The target is an OmpA-like domain-containing protein from Bacteroidota, met here by a 63-residue minibinder.

Target sequence: MADINVMVEGHTDDVPYKGKAELLDNWDLSTKRATTILRILVTGTKISPARVTAAGRSQYVPLEKGKTPEARQKNRRTEIILTPKLDELFKILEAN
Starting binder sequence: QNALEALAADDPNIEVERIDGDGVKITYWPADDDDNPDDPPPIPRKDARRIKRVVQRLIDILE

Computed backbone of the complex, before any changes:
Amino acid sequence: MADINVMVEGHTDDVPYKGKAELLDNWDLSTKRATTILRILVTGTKISPARVTAAGRSQYVPLEKGKTPEARQKNRRTEIILTPKLDELFKILEAN
Amino acid sequence: QNALEALAADDPNIEVERIDGDGVKITYWPADDDDNPDDPPPIPRKDARRIKRVVQRLIDILE
């Protein structure tokens, strides 16, 4: 029904994750946050699983720079990005 | 744009904004009151429901 691409991006703050269990660092942590949200979306909304991507950004795309508790709290987040079907049109043109 | 922001106006952990290229971005901040940012806790059922509702409403609008 909806021709929307969905990107789920996980983010951490600048504090190094210390590797617990199978998650080794902020890359793993941010990616796990993304997949957790992705599962909620594909099981609970009209989103096609074929149009969803999960990605981890680690600490390197901060919403707010700095090392204050407030900046760190803002950076510990997941972003869900809905884009229109123009991306799908470009894929069709490139495939031909 | 005010309609997009209103979708999550009562949820301090969720923000909706228009982005360049006619996209929409939803930002979710998990609760930090557990004081363990190094461990990804399960998402509370309340937050999962809120996220689903906002996303589904956006999909319905964009159809």

Both the structures and the changes in binding described below come from a computational model that judges predicted interfaces; nothing was measured in a laboratory.

### Round 1: I43P + A48F + L62R

The first round combined I43P in a binder loop with A48F and L62R on the binder's second helix. The triple mutant underperformed the starting design in silico, so the start remained the best design so far. I43 had rested against target T36, I37 and I40, and P43 kept only T36. F48 still met I40, as A48 had. At the helix end, L62 had covered target I4, while R62 only grazed I4 and P84. A likely reason is the loss of nonpolar contact, though the three mutations cannot be separated.

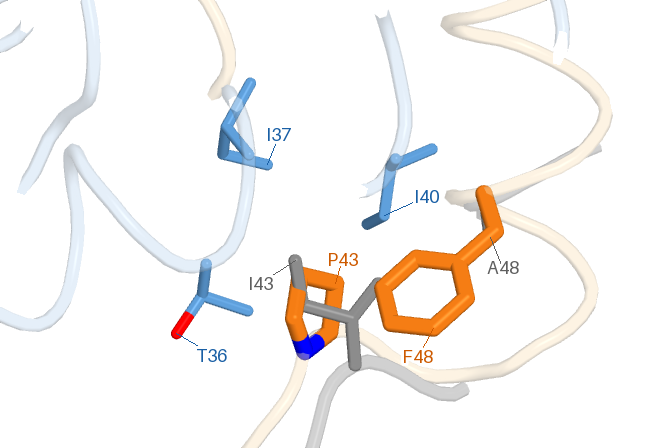
Close-up of I43P and A48F near target T36, I37 and I40, with the old side chains in gray, the new ones in orange and the target's residues in blue. Throughout, dashed lines are the polar contacts of just the one model drawn; the text goes by what most predictions agree on, which may be fewer bonds.

### Round 2: K25R + D32R + D39M

This round joined K25R, on the binder's second strand, to D32R and D39M in the loop after it. Predicted affinity was about the same, and the starting design stayed in place. R25 kept the salt bridge to target E79 but lost K25's contact with I81. D32 had formed a salt bridge with target R76; R32 had no lasting contact, as expected when two positive charges face each other. M39 made only light contact with Y17, L23 and L29.

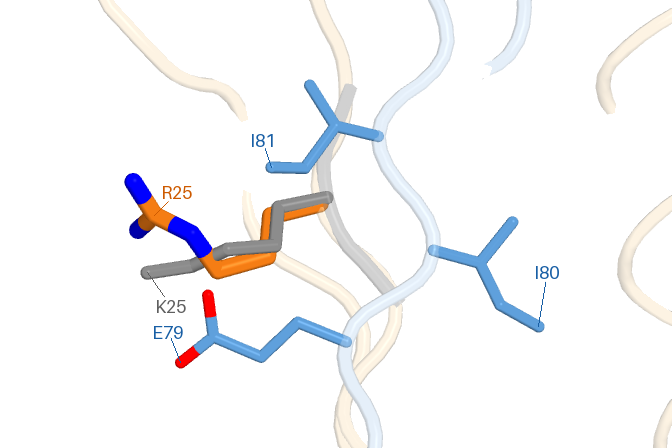
Close-up of K25R beside target E79, I80 and I81.

### Round 3: D22S + P37N + A48G

Here D22S on strand 2, P37N in the loop and A48G on helix 2 were made together. The model rated the result level with the starting design, which was kept. P37 had leaned on target R76. N37 turned elsewhere, with hydrogen bonds to D13, N26 and the backbone of V15. S22 settled against P84, while G48, lacking a side chain, nearly lost I40. The new polar contacts may have offset what was lost, but the contacts alone do not settle it.

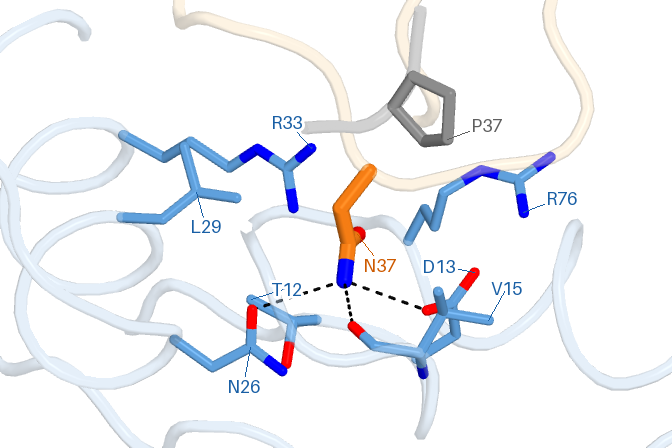
Close-up of P37N among target residues T12, D13, V15, N26, L29, R33 and R76.

### Round 4: D32E + N36A

Two loop mutations, D32E and N36A, made up this round. Predicted affinity hardly moved, and the starting design carried on. E32 kept the negative charge of D32, yet its salt bridge with target R76 was gone, leaving a glancing contact. Position 36 touched nothing on the target before or after, so little was at stake there. The modelled binding evidently did not hinge on the D32 salt bridge.

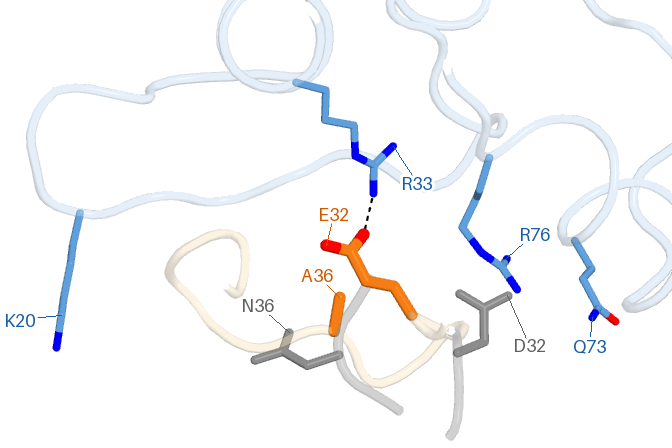
Close-up of D32E and N36A near target K20, R33, Q73 and R76.

### Round 5: G23I + K25N

Strand 2 received both mutations, G23I and K25N. The pair performed on a par with the starting design, which was retained. I23 gained a nonpolar side chain that rested against target T83, where G23 had made only slight contact. N25, shorter and uncharged, gave up the salt bridge to E79 and kept only faint contact with E79, I80 and I81. A gain at one site may have balanced a loss at the other, but the round cannot show this.

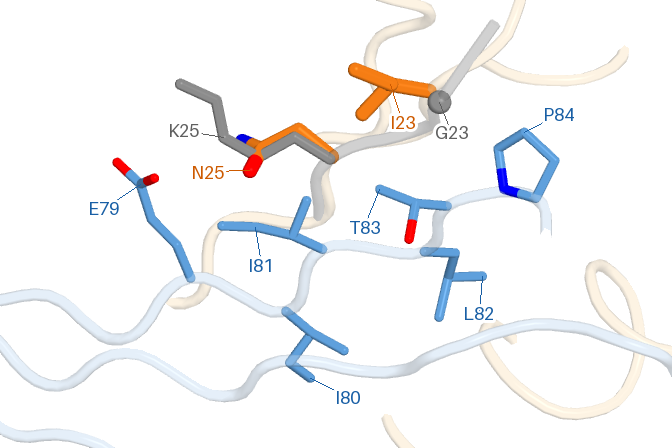
Close-up of K25N and G23I along target residues E79 to P84.

### Round 6: D32W + D38N + D39Y

Three loop aspartates were replaced: D32W, D38N and D39Y. The outcome was again close to level, and the starting design remained the reference. W32 lost the salt bridge to R76 and merely brushed R33. The backbone hydrogen bond to target Y17 moved from residue 38 to residue 39, so that link survived through a neighbor. L62, though unmutated, lost its contact with I4. The contacts give no clear reason for the even result.

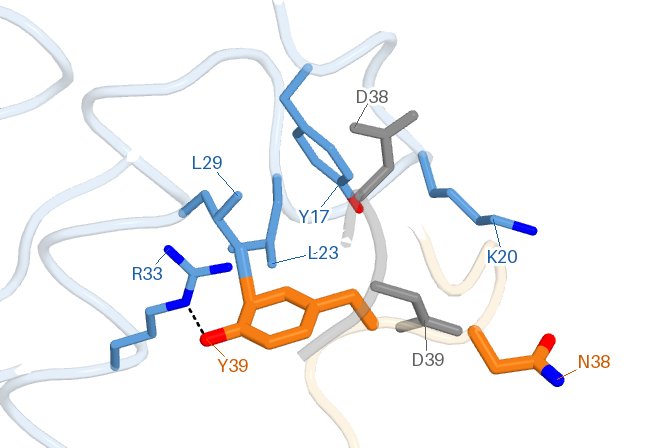
Close-up of D38N and D39Y, with the old binder laid onto the new pose, near target Y17, K20, L23, L29 and R33.

### Round 7: K25F + N36V

K25F on strand 2 was paired with N36V in the loop. This version underperformed in silico, and the starting design was kept. F25 still lay against target E79 and I81 but could not form K25's salt bridge with E79. V36, like N36, met nothing on the target. Elsewhere, L58 lost its contact with L82. Losing the charge pair is not a sufficient explanation, since K25N in the previous strand test lost it too without a clear penalty.

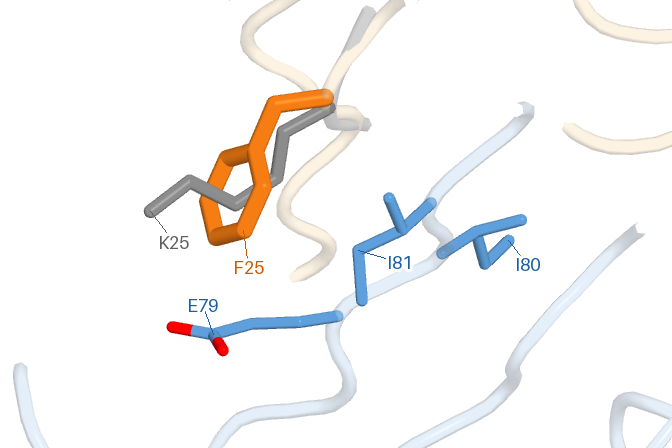
Close-up of K25F beside target E79, I80 and I81.

### Round 8: D38K + E63D

This round changed D38K in the loop and E63D at the binder's C-terminus. Predicted affinity was about equal, so the starting design stood. K38 kept the hydrogen bond to target Y17, which is made by the binder's backbone and so can outlast a change of side chain, even a reversal of charge. D63, one carbon shorter than E63, made weaker contact with M1 and A2.

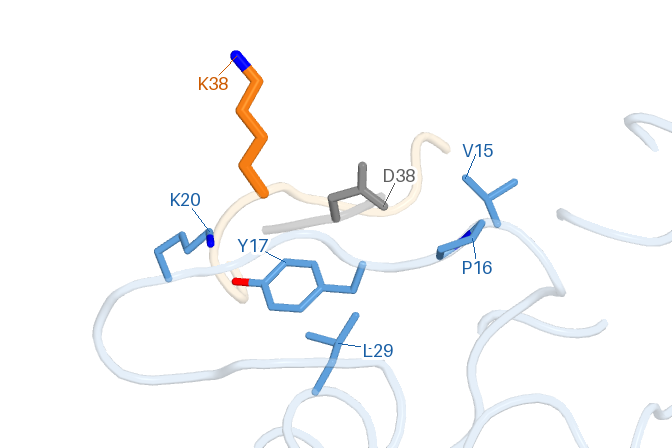
Close-up of D38K near target V15, P16, Y17, K20 and L29.

### Round 9: K25I + K52R + I59L

K25I on strand 2 came with K52R and I59L on helix 2. The trio scored no clear change from the starting design, which remained the best so far. I25 lost the salt bridge but stayed against E79 and I81. R52 kept K52's contacts with I40, G44 and T45 and added a hydrogen bond to the backbone of I40. L59 held I47 and also reached I4. Like replaced like on the helix, which may be why little shifted.

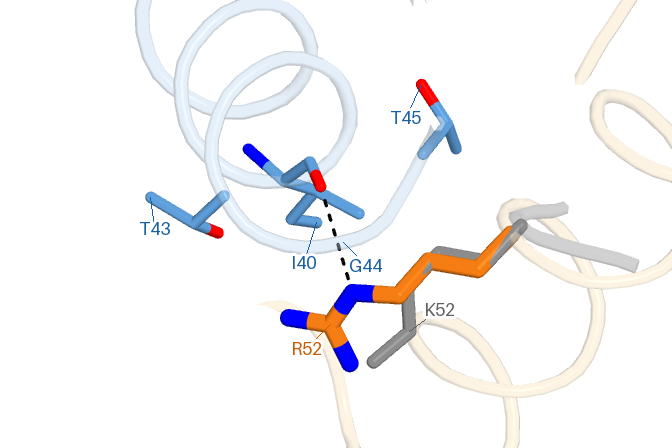
Close-up of K52R near target I40, T43, G44 and T45.

### Round 10: D22G + I26V

Both mutations, D22G and I26V, fell on strand 2. The pair outperformed the starting design in silico and became the best design so far, so G22 and V26 were carried forward. The listed contacts scarcely explain it: G22 grazed target P84 just as D22 had, and V26 kept the backbone-to-backbone hydrogen bond with I80. Removing a negative charge and trimming a nonpolar side chain were both tolerated, but neither can be credited alone.

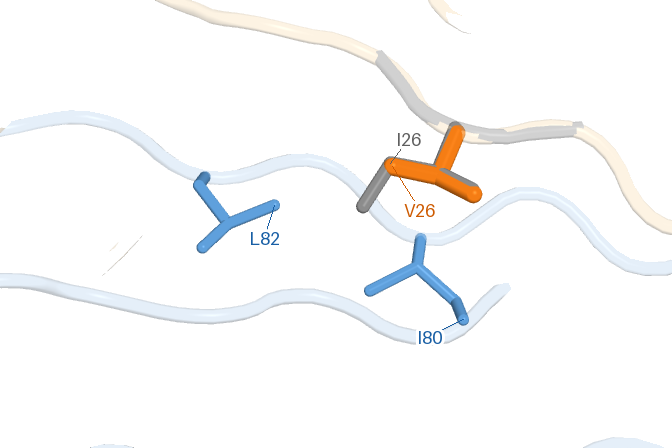
Close-up of I26V beside target I80 and L82.

### Round 11: D38E + P40D + A48G

On the new background, D38E and P40D in the loop were combined with A48G on helix 2. Predicted affinity stayed about the same, and the round 10 design was kept. D40 exchanged P40's contacts with L23 and L29 for a salt bridge with target K32, a natural match of opposite charges. E38 lost the backbone hydrogen bond to Y17, and G48 again nearly lost I40. The new salt bridge may have compensated for these losses.

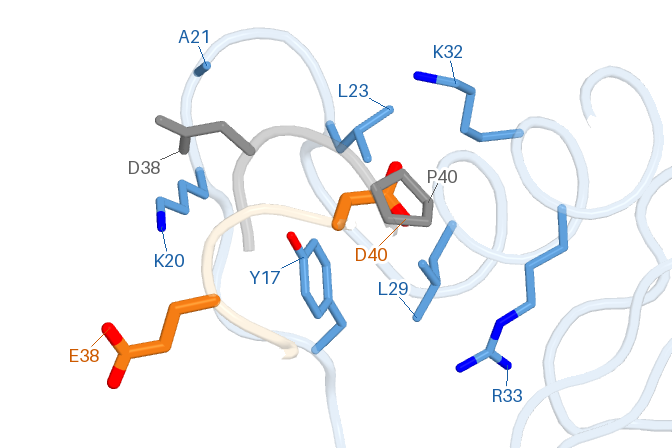
Close-up of P40D and D38E near target Y17, K20, A21, L23, L29, K32 and R33.

### Round 12: V24A + Y28R + E63I

V24A and Y28R on strand 2 were tested with E63I at the C-terminus. The design came out roughly even with the round 10 version, which was retained. A24 and R28 both preserved their backbone hydrogen bonds, to L82 and T78, though R28 lost Y28's contact with I37. I63 traded a salt bridge with K46 for nonpolar contact with A2. The preserved strand pairing may have cushioned the side-chain changes.

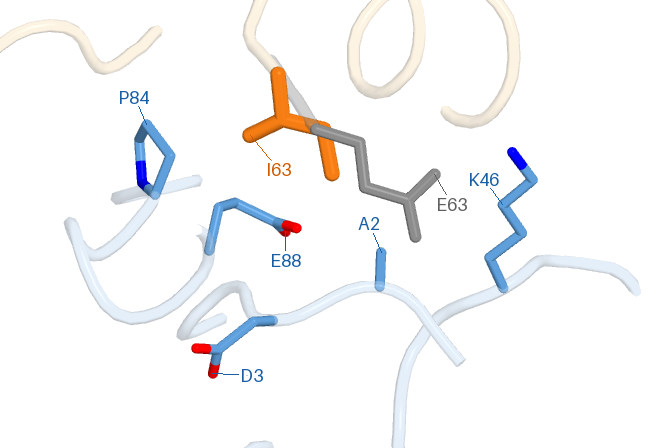
Close-up of E63I near target A2, D3, K46, P84 and E88.

### Round 13: G23A + P37Q + K52L

This round held G23A on strand 2, P37Q in the loop and K52L on helix 2. It performed about as well as the best design so far, which did not change. A23 met T83. Q37 lost the backbone hydrogen bond to Y17. L52 kept I40 and G44 and exchanged T45 for L41, a nonpolar partner that suits leucine. Unmutated Q56 lost its hold on K46, so gains and losses were mixed.

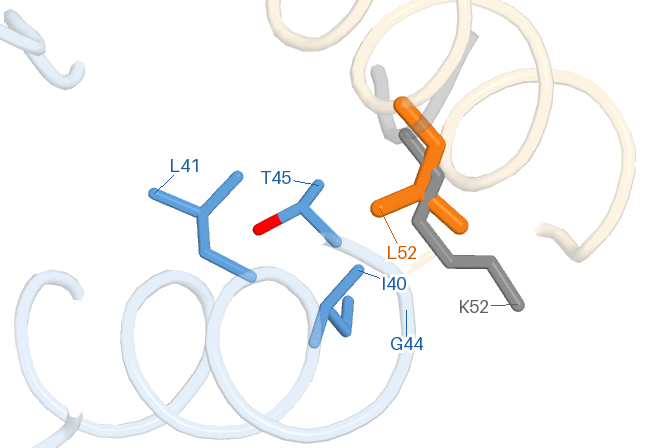
Close-up of K52L near target I40, L41, G44 and T45.

### Round 14: K25M + Q56T + D60N

K25M on strand 2 joined Q56T and D60N on helix 2. Predicted affinity was nearly unchanged, and the round 10 design remained in place. M25 stayed against E79 and I81 without the salt bridge. T56, shorter than Q56, lost the hydrogen bond to the backbone of K46 and just touched T45. N60 replaced D60's salt bridge to K46 with a hydrogen bond, keeping a polar link without the charge.

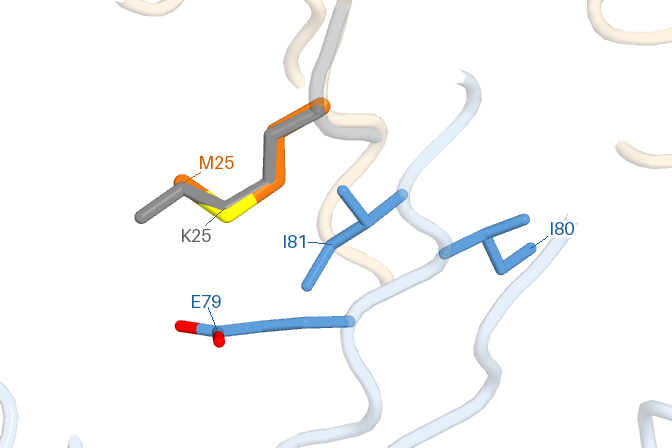
Close-up of K25M beside target E79, I80 and I81.

### Round 15: N36M + P37D + D38F

Three neighboring loop residues changed: N36M, P37D and D38F. The result was on a level with the best design so far, which was kept. M36 lay against target Y17, which N36 had only skimmed. D37 gave up a backbone hydrogen bond to Y17 but formed a salt bridge with K20, as its charge allows. F38 retained its own backbone hydrogen bond to Y17 and lost contact with K20. One set of loop contacts had largely replaced another.

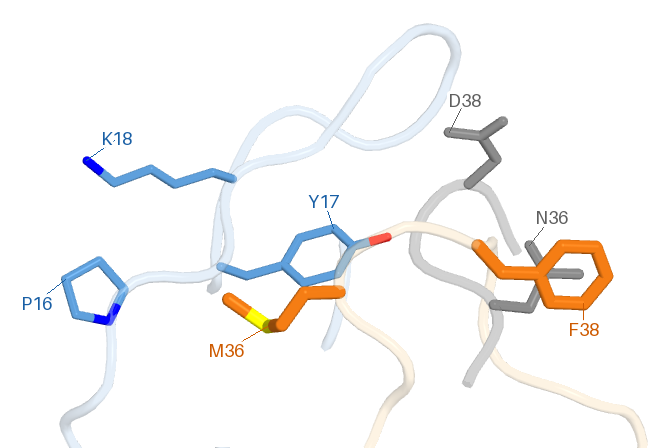
Close-up of D38F and N36M, with the old binder laid onto the new pose, near target P16, Y17 and K18.

### Round 16: Y28F + E63Q

Y28F on strand 2 was paired with E63Q at the C-terminus. Predicted affinity was again similar, and the round 10 design stayed. F28 kept both the contact with I37 and the backbone hydrogen bond to T78, so the tyrosine's hydroxyl seems to have mattered little. Q63, without a charge, lost the salt bridge to K46 and had only light contact with M1 and A2.

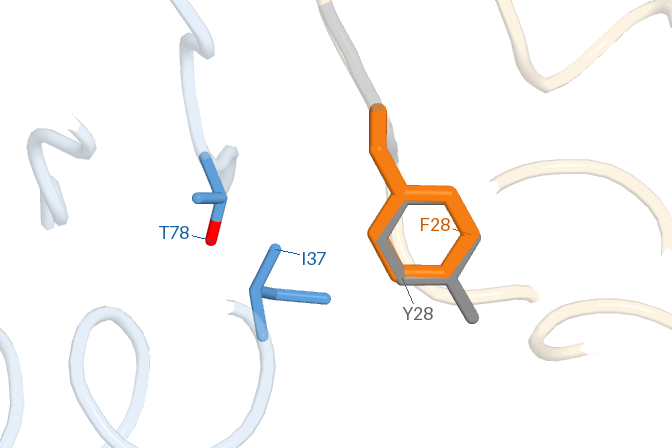
Close-up of Y28F beside target I37 and T78.

### Round 17: D39N + P40V + Q56R

D39N and P40V in the loop were combined with Q56R on helix 2. This version outperformed the round 10 design in silico, and its three mutations were carried forward. V40 left L23, L29 and K32 for Y17, while D38's backbone hydrogen bond passed from Y17 to R33. Neighboring P41 now met K32. R56 reached the backbone of G44 and still touched T45. The rearranged loop and the longer, polar R56 may both have helped, but the round cannot divide the credit.

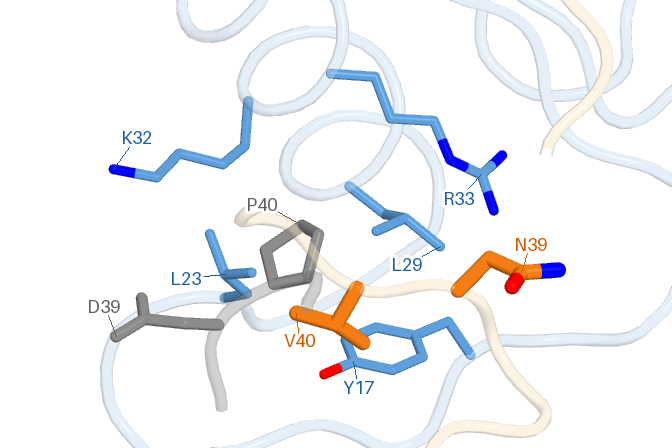
Close-up of P40V and D39N near target Y17, L23, L29, K32 and R33.

### What this target wants from a binder

The round 17 design finished as the overall best, with a predicted affinity far higher than the start's. It carries D22G, I26V, D39N, P40V and Q56R.

Final binder sequence: QNALEALAADDPNIEVERIDGGGVKVTYWPADDDDNPDNVPPIPRKDARRIKRVVRRLIDILE

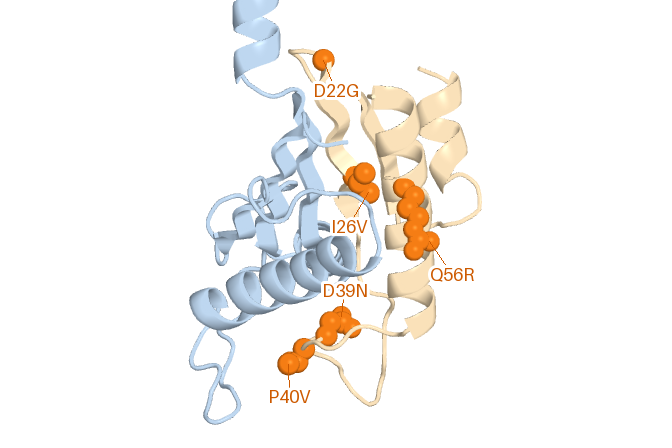
The whole final complex, with the target in pale blue, the binder in pale orange and the side chains that differ from the start as orange spheres.

The predictions favor a binder strand that pairs with the target's edge through its backbone, with residues 24, 26 and 28 bonded to L82, I80 and T78. Side chains there have some freedom: V24A, Y28F and Y28R were tolerated in their combinations, and valine at 26 belonged to a winning pair. Position 25 accepted arginine, asparagine, isoleucine and methionine, so its salt bridge to E79 looks optional; phenylalanine appeared only in a weaker design, alongside N36V.

Beside the strand, W29 spans K74 and R77, but it was never varied, so its importance is inferred from contact alone. The helix needs a nonpolar face toward I4, I40, L41 and I47, supplied by A48, V55, I59 and L62. Small residues suited position 48, while phenylalanine there, proline at 43 and arginine at 62 are best avoided, with the caution that all three were tested only together. Position 52 took lysine, arginine or leucine. At 56, a long polar side chain that reaches the backbone of G44 is favored, though arginine's benefit was never isolated.

K46 offers a partner for acidic residues at 60 and 63, yet neutral replacements cost little in the mixtures tried. The loop from 36 to 40 is forgiving, and valine at 40 with asparagine at 39 is the favored pairing, again only as tested with R56. Single salt bridges, such as D32 with R76, are a poor place to invest: the predictions favor sound strand pairing and a well-covered nonpolar helix face first.